# Designing a nanobody against a MarR family regulator

A histidine sits on a helix of our target, a DNA-binding MarR family transcriptional regulator. Its ring can donate a hydrogen bond, accept one or lie against an aromatic side chain. The surrounding site is largely helical and rich in lysine and arginine.

Target sequence: MAHADYKYHEDMDKVLHKHGVSKPIYRIMTVLREHQPASIGALAEVALTKRSTVSRIIDRMLEQGLVTTEANPEDNRITEVTLTPAGQQTLRKLTPIVGRQFVRATEGISERDIANLLKTLQKISQNLSKLPIE

Starting nanobody (VHH): QVQLQESGGGLVQAGGSLRLSCAVSGITFSEYSFYWYRQAPGKQRELVAIITDDGDTNYADSAKGRFTISRDNTKNTVYLQMDNLKPEDTAVYYCNAEDFDDEYWGQGTQVTVSS

Structure prediction before any mutation:
């Protein structure tokens, strides 16, 4: 199991990097597709990572032209992030490529078995999380 | 603090060679994959080469057969050997790594290939 997961992530990293996108950037792009416009804090909460890390990733995405930021009109201390047209196009290009890697990795495995595997991993993660983790 | 520091760039005549180095600190080097990118003026940053934590390599078409990425886990250093350099290889070269949450970049080293 750990070897198969490692191999899948290694192949995905190569594909993403061939298109100039790191895994952290790709993760934020997928969150933005579902939740934009989104604050740095909201992105950090959904991505389960630090605000400072998300802020650095957003800065790099700004440099690449993948996102724009604007102050929230009701609270100008809050920065909201949205994918640019170029960012949306990049995500649309990557989605089927990443999807094909997933289909290859799960060939011959039923959707029910995949869902059961995910439920099992979630339970293991919950059991291991005996203390508050921040 | 994770730090990536490139060196070895410079001016070289076409057909010449350079070896770039990327010194890495602040992470467990042997557990990471590393990437070389380059960016010429007015162009988008592009991937040049990949080396995985277990030593597998992959190259952009423009680099195949001329460039070799390698790593030395005892020196925490990644290398890019660039042979048969062409003027179109002129760019700033960047070393890169990532973990699940974040990515890391060096400041870059300039490579200039004169005809």
């Amino acid at each position: 199991m750990a070897h198969a997961d490692y191999k899948y992530h290694e192949d995905m990293d190569k594909v993403l990097h061939k298109h100039g996108v790191s895994k952290p950037i790709y993760r934020i792009m997928t969150v933005l597709r579902e939740h934009q416009p989104a604050s740095i804090g909201a992105l950090a909460e959904v991505a389960l990572t630090k605000r400072s890390t998300v802020s650095r990733i957003i800065d790099r995405m700004l440099e690449q032209g993948l996102v724009t930021t604007e102050a929230n009109p009701e609270d100008n201390r809050i920065t909201e992030v949205t994918l640019t047209p170029a960012g949306q196009q990049t995500l649309r290009k990557l989605t089927p490529i990443v999807g094909r890697q997933f289909v290859r990795a799960t060939e011959g495995i039923s959707e029910r078995d995949i869902a059961n595997l995910l439920k099992t991993l979630q339970k293991i993660s919950q059991n291991l999380s005996k203390l508050p983790i921040e | 603090q994770v730090q990536l520091q490139e060196s070895g760039g410079g001016l070289v005549q076409a057909g010449g060679s350079l070896r770039l180095s990327c010194a890495v600190s602040g992470i467990t080097f042997s557990e990471y994959s590393f990437y070389w990118y380059r960016q010429a003026p007015g162009k988008q940053r592009e991937l040049v080469a990949i080396i995985t934590d277990d030593g597998d390599t992959n190259y952009a078409d423009s680099a195949k057969g001329r460039f070799t990425i390698s790593r030395d886990n005892t020196k925490n250093t990644v290398y890019l050997q660039m042979d048969n350099l062409k003027p179109e290889d002129t760019a700033v070269y960047y070393c890169n790594a990532e973990d699940f949450d974040d990515e890391y970049w060096g400041q870059g080293t300039q490579v200039t290939v004169s005809s």

Every structure and outcome here is computed, with no laboratory measurement behind it. Numbering is sequential along each chain and follows no antibody scheme.

At the start, the target's His17 is surrounded by the binder's Tyr35, Tyr37, Leu47 and Glu98. The binder's acidic CDR3 loop reaches the target's Arg27, Arg56 and Arg60, while aspartates in its CDR2 lie near the like-charged target residue Glu10. Each mutant is made from, and compared with, the best binder so far: the incumbent.

## 1. Positions 35 and 53

After Tyr35 to Phe and Asp53 to Glu, the binder shows a large gain in predicted affinity over the start. Phe35, in CDR1, lacks the hydroxyl but keeps a ring against the target's His17 and now also meets its Asp13. Asp53 hydrogen-bonds to the target's Tyr6 near Glu10, whereas Glu53 has no stable partner.

Elsewhere, binder Glu98 gains a salt bridge to target Lys23, while binder Thr52 and Asp101 lose, respectively, a hydrogen bond to target Glu10 and contact with target Thr49. Better packing and less repulsion may both contribute, but the changes cannot be separated. Both carry forward in the new incumbent.

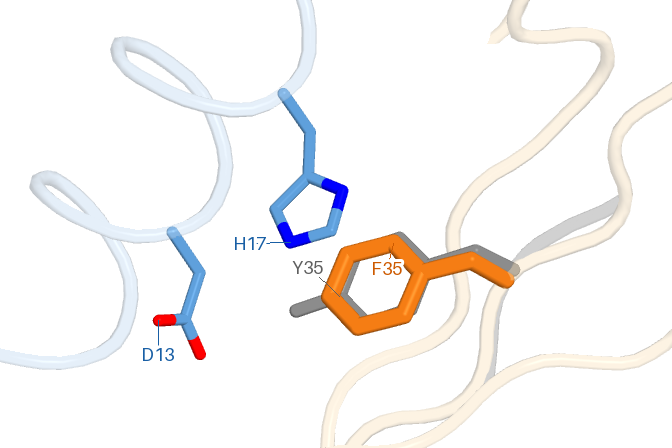
Tyr35 to Phe beside target Asp13 and His17, with the old side chain gray, the new one orange and target residues blue. Dashes in these pictures mark polar contacts in a single prediction; the discussion ignores those that don't recur across predictions.

## 2. Positions 98 and 101

Glu98 to Asp with Asp101 to Asn makes predicted binding much weaker. Glu98 hydrogen-bonds to the target's His17 and engages both the backbone and the charge of its Lys23; aspartate offers the same charge with less reach. Asn101 gives up the charge that pairs with target Arg27. The mutant cannot be placed reliably on the target, so these explanations are inferences from the incumbent.

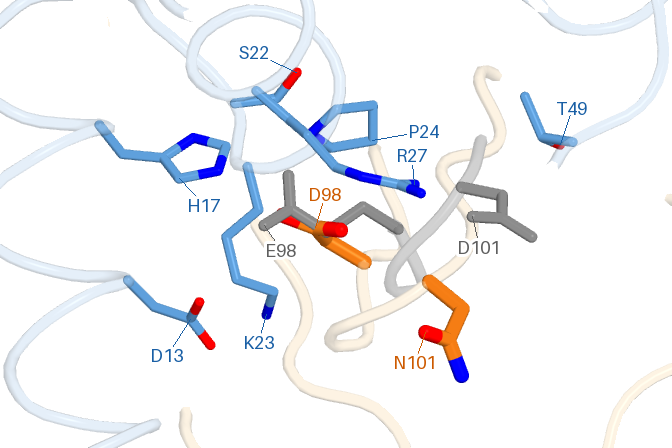
Glu98 to Asp and Asp101 to Asn, overlaid on the incumbent's pose near target His17, Lys23 and Arg27.

## 3. Positions 54 and 98

In this mutant, Asp54 to Thr and Glu98 to Asp are predicted to render the binder far less sticky. No dependable arrangement of the complex emerges. Removing an acid near the target's Glu10 ought to ease repulsion, so the shorter reach at 98 or an altered CDR2 shape may be involved.

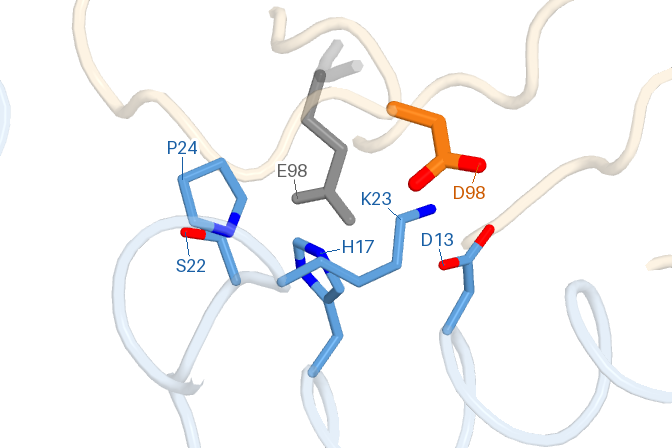
Glu98 to Asp, overlaid on the incumbent's pose near target His17 and Lys23.

## 4. Positions 53 and 98

If the binder undergoes Glu53 to Asp and Glu98 to Asp, its complex is expected to form much less readily. The new contacts are uncertain. Restoring Asp53 could bring back repulsion from the target's Glu10 while shortening residue 98 disturbs its hold on target His17 and Lys23.

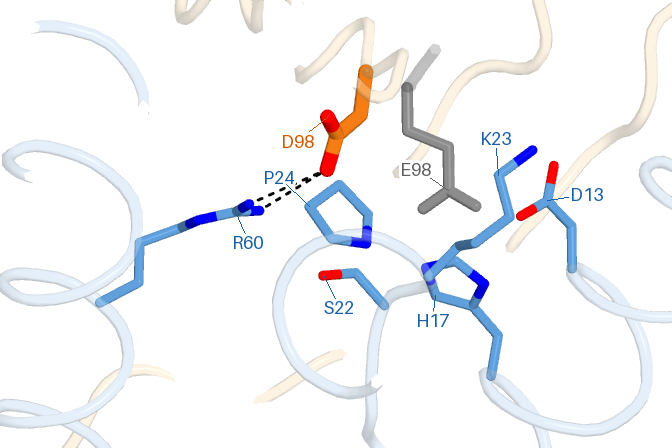
Glu98 to Asp with target His17, Lys23 and Arg60.

## 5. Positions 99 and 102

After Asp99 to Leu and Asp102 to Ser, predicted affinity falls far below the incumbent's. Asp99 only grazes the target's Lys23 and Pro24, but Asp102 rests on its Thr53 and forms a salt bridge with its Arg56. Serine cannot supply that charge, a plausible cost, although the mutant's geometry is unresolved.

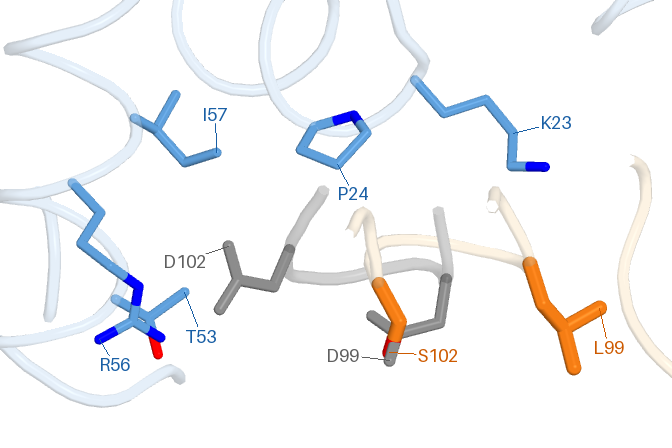
Asp99 to Leu and Asp102 to Ser, overlaid on the incumbent's pose near target Pro24, Thr53 and Arg56.

## 6. Positions 98 and 102

Glu98 to Tyr with Asp102 to Tyr makes modelled binding much weaker. Bulky neutral rings replace the acids that pair with the target's Lys23 and Arg56. No convincing placement results, perhaps through lost attraction, crowding or both.

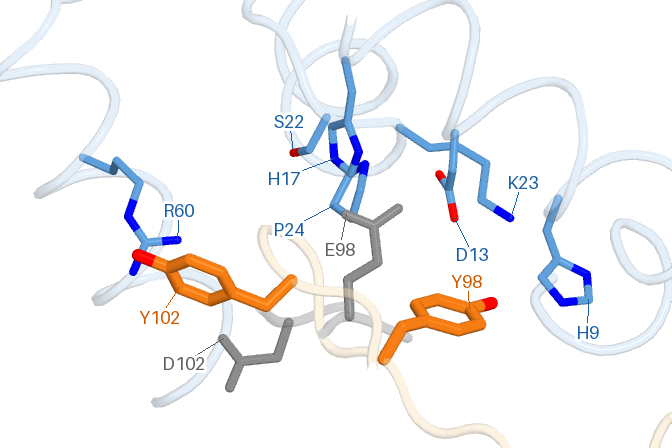
Glu98 to Tyr and Asp102 to Tyr with target His17, Lys23 and Arg60.

## 7. Positions 56 and 100

Here, Asp56 to Gln and Phe100 to Gln are predicted to leave the binder less sticky. Asp56 forms a salt bridge with the target's Lys14, while Gln56 merely brushes its Glu10. Phe100 lies against target Arg27, while Gln100 hydrogen-bonds to target His9 instead. Binder Glu98 also loses its salt bridge to target Lys23.

There are gains: binder Glu53 meets target Tyr6, and binder Asp102 and Tyr104 hydrogen-bond to target Thr53 and Arg56, respectively. These apparently do not repay the lost charge pairs and aromatic packing.

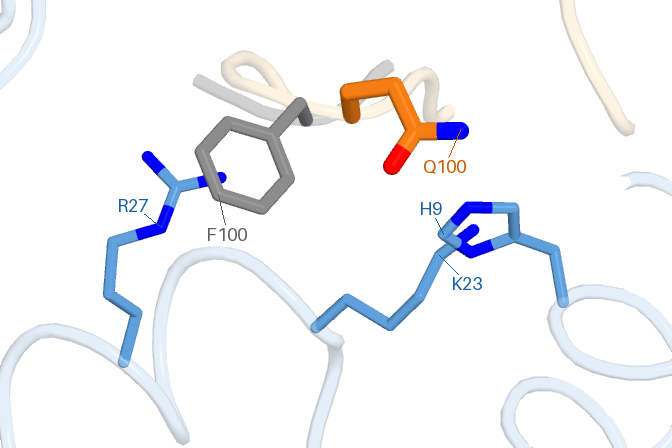
Phe100 to Gln with target His9, Lys23 and Arg27.

## 8. Positions 35 and 50

If the binder takes Phe35 to Tyr and Ile50 to Pro, the complex is predicted to form far less readily. Tyr35 restores the starting hydroxyl beside the target's His17. Ile50 leans on target Lys14, and proline could both remove that contact and distort the binder's strand. There is no trustworthy structure to check this against.

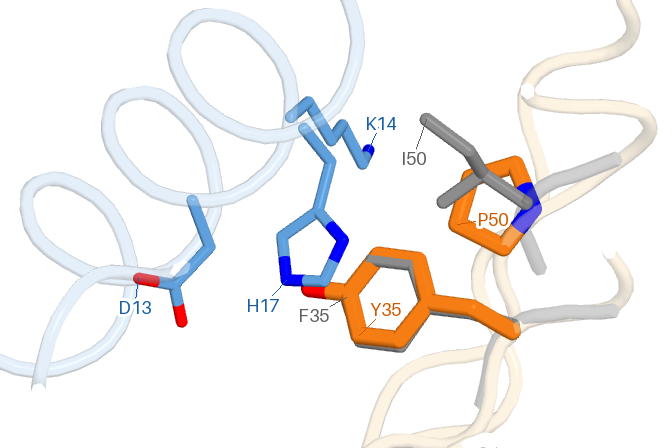
Phe35 to Tyr and Ile50 to Pro with target Asp13, Lys14 and His17.

## 9. Positions 58 and 98

After Asn58 to Ile and Glu98 to Asn, the binder shows a large loss in computed affinity. Asn58 hardly reaches the target's Lys18, whereas Glu98 is closely engaged. Losing the charge that faces target Lys23 is thus the more obvious suspect, though the new contacts cannot be assigned.

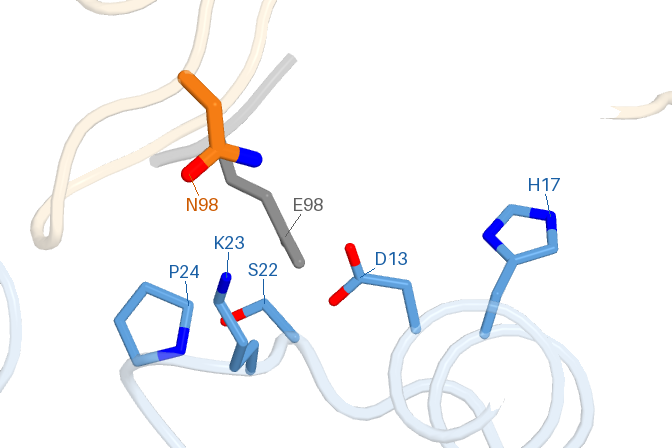
Glu98 to Asn with target His17, Ser22 and Lys23.

## 10. Positions 58 and 98

Asn58 to Thr with Glu98 to Asp makes predicted binding stronger. Thr58 settles against the target's Lys14, where Asn58 only skims its Lys18. Asp98 no longer packs against target His17, yet keeps the hydrogen bond to it and both bonds to target Lys23. Binder Ser33 and Phe100 gain contacts with target Asp13 and Met12, respectively, while binder Leu47 leaves target His17.

Both changes carry forward in the new incumbent. Notice that Asp98 also appears in mutants 2, 3 and 4: its shorter reach cannot alone explain those losses, and the accompanying change seems to matter.

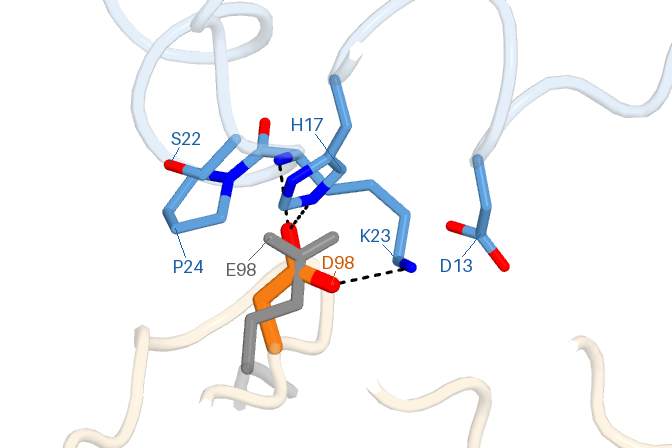
Glu98 to Asp with target Asp13, His17 and Lys23.

## 11. Positions 98 and 103

In this mutant, Asp98 to Asn and Glu103 to Leu are expected to render the binder far less sticky. Glu103 hydrogen-bonds to the target's Ser22, touches its Ile57 and pairs with its Arg60. Leucine could offer only the packing, and Asn98 removes the charge facing target Lys23. The binder finds no well-defined position.

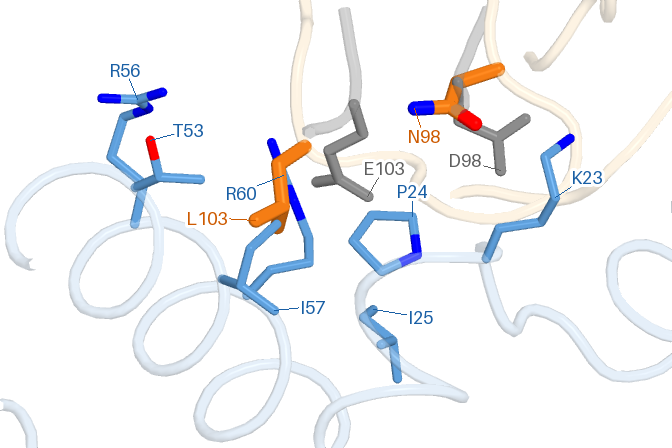
Asp98 to Asn and Glu103 to Leu, overlaid on the incumbent's pose near target Lys23, Ile57 and Arg60.

## 12. Positions 35 and 58

If the binder undergoes Phe35 to Ile and Thr58 to Gln, its complex is expected to form much less readily. Branched isoleucine may fit the target's Asp13 and His17 less well than a flat ring, and flexible glutamine may lose threonine's contact with its Lys14. The modelled complex is too uncertain to confirm either idea.

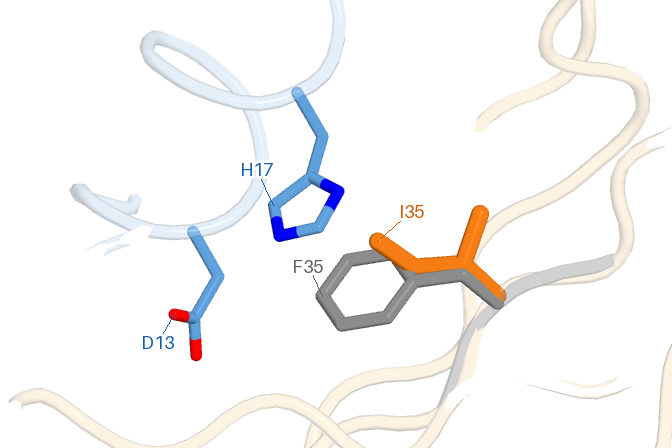
Phe35 to Ile, overlaid on the incumbent's pose near target Asp13 and His17.

## 13. Positions 100 and 101

After Phe100 to Asn and Asp101 to Asn, predicted affinity drops steeply. Phe100 lies against the target's Met12 and Lys23, and Asp101 pairs with its Arg27. Small neutral amides supply neither the broad nonpolar surface nor the charge, which may explain why no clear binding mode appears.

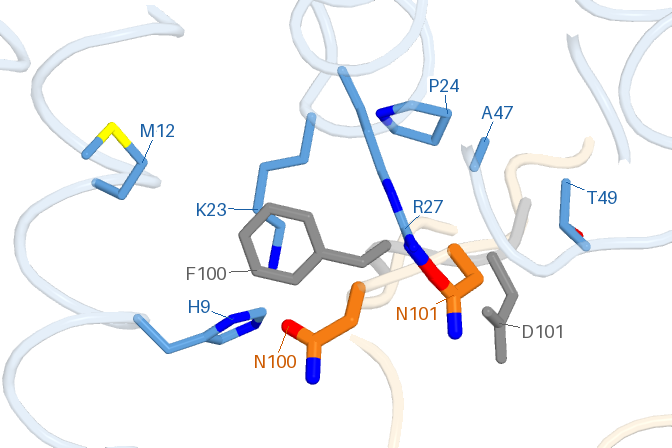
Phe100 to Asn and Asp101 to Asn with target Met12, Lys23 and Arg27.

## 14. Positions 35 and 102

Phe35 to Tyr with Asp102 to Thr makes computed binding much weaker. The hydroxyl returns to the ring that meets the target's Asp13 and His17, and the acid facing its Arg56 disappears. The mutant's placement is unreliable. Since the starting interface accommodates Tyr35, the lost salt bridge is a reasonable suspect.

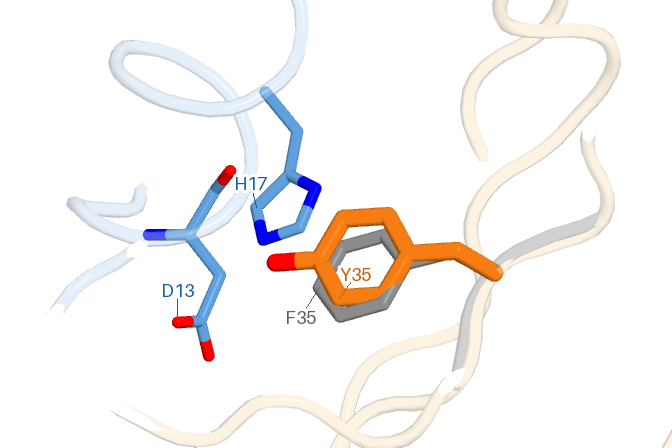
Phe35 to Tyr, overlaid on the incumbent's pose near target Asp13 and His17.

## 15. Positions 98 and 101

Here, Asp98 to His and Asp101 to Thr are predicted to make the binder much less sticky. Histidine is mostly neutral and threonine is uncharged, so the target's Lys23 and Arg27 presumably both lose their salt bridges. What replaces those contacts is unknown.

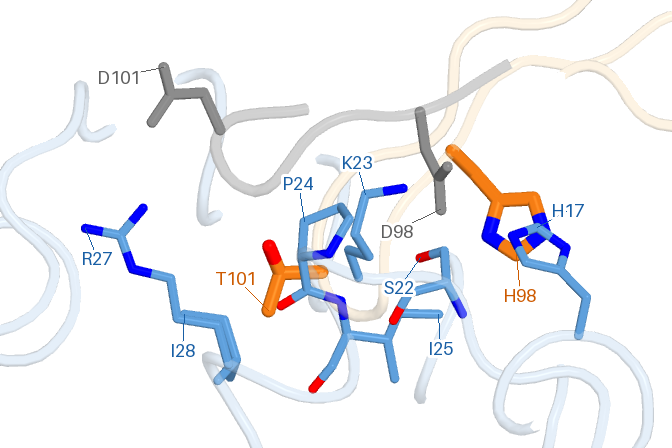
Asp98 to His and Asp101 to Thr, overlaid on the incumbent's pose near target His17, Lys23 and Arg27.

## 16. Positions 50 and 102

If the binder takes Ile50 to Leu and Asp102 to Arg, the complex is predicted to form far less readily. Leucine reshapes the side chain against the target's Lys14, while arginine reverses the charge facing its Arg56. Repulsion is a natural inference, though no firm geometry supports it.

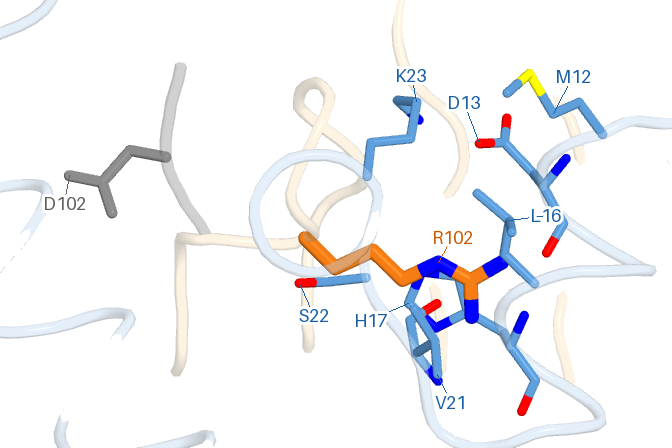
Asp102 to Arg, overlaid on the incumbent's pose, with target Asp13, His17 and Lys23.

## 17. Positions 58 and 98

After Thr58 to Ile and Asp98 to His, the binder shows a large loss in modelled affinity. Isoleucine adds bulk and drops a hydroxyl beside the target's Lys14. Histidine puts a ring where a compact acid links target His17 and Lys23. Either could disrupt the fit, and the mutant's orientation remains unsettled.

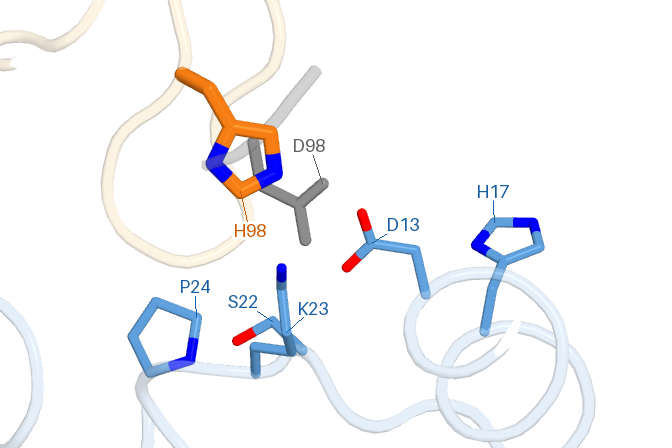
Asp98 to His with target His17, Ser22 and Lys23.

## 18. Positions 35 and 100

Phe35 to Leu with Phe100 to Pro makes predicted binding much weaker. The binder loses the rings that cover the target's Asp13 and His17 and its Met12 and Lys23. Proline may also bend CDR3 where its backbone hydrogen-bonds to target Arg27, but no credible docking is available to show this.

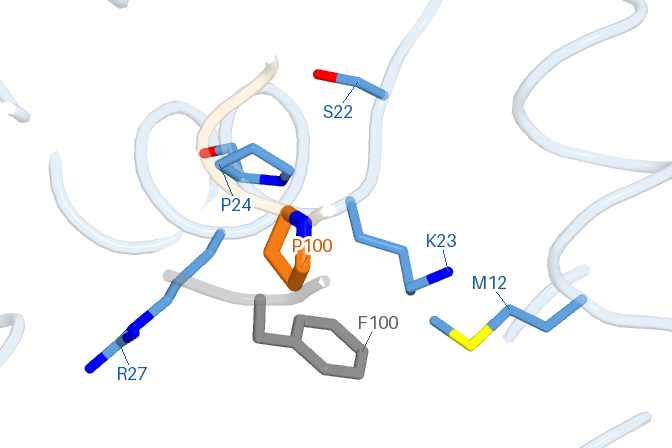
Phe100 to Pro, overlaid on the incumbent's pose near target Met12, Lys23 and Arg27.

## What this target wants

The best design is mutant 10, carrying Tyr35 to Phe, Asp53 to Glu, Asn58 to Thr and Glu98 to Asp. Its predicted binding is far better than the start's, and its interface is modelled with moderate confidence.

Final sequence: QVQLQESGGGLVQAGGSLRLSCAVSGITFSEYSFFWYRQAPGKQRELVAIITEDGDTTYADSAKGRFTISRDNTKNTVYLQMDNLKPEDTAVYYCNADDFDDEYWGQGTQVTVSS

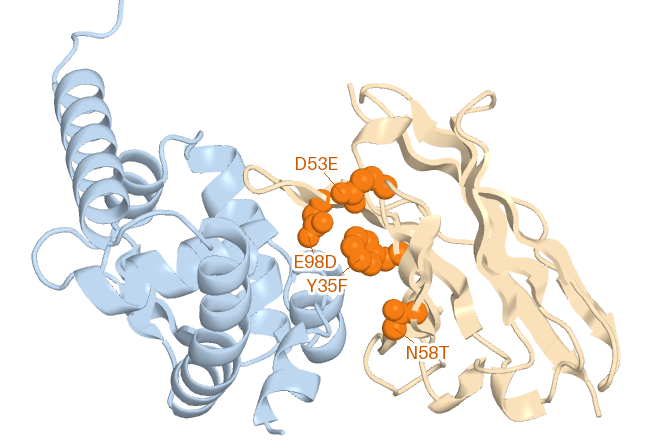
The whole final complex, with the target pale blue, the binder pale orange and side chains that differ from the start as orange spheres.

Because all changes come in pairs, preferences at single positions remain inferences. The predictions chiefly favor an acidic CDR3. Binder position 98 needs a carboxylate for the target's His17 and Lys23, with Asp or Glu serving according to context. Binder Asp101, Asp102 and Glu103 pair with target Arg27, Arg56 and Arg60, respectively.

Around these charges, the predictions favor binder Phe35 against target Asp13 and His17, and binder Phe100 against target Met12 and Lys23. In CDR2, they favor Ile50, Asp56 and Thr58 gathered around the target's Lys14, with Glu at binder position 53. They argue against neutralizing or reversing the salt-bridging acids, trading either phenylalanine for a polar or aliphatic side chain, and placing proline at binder position 50 or 100.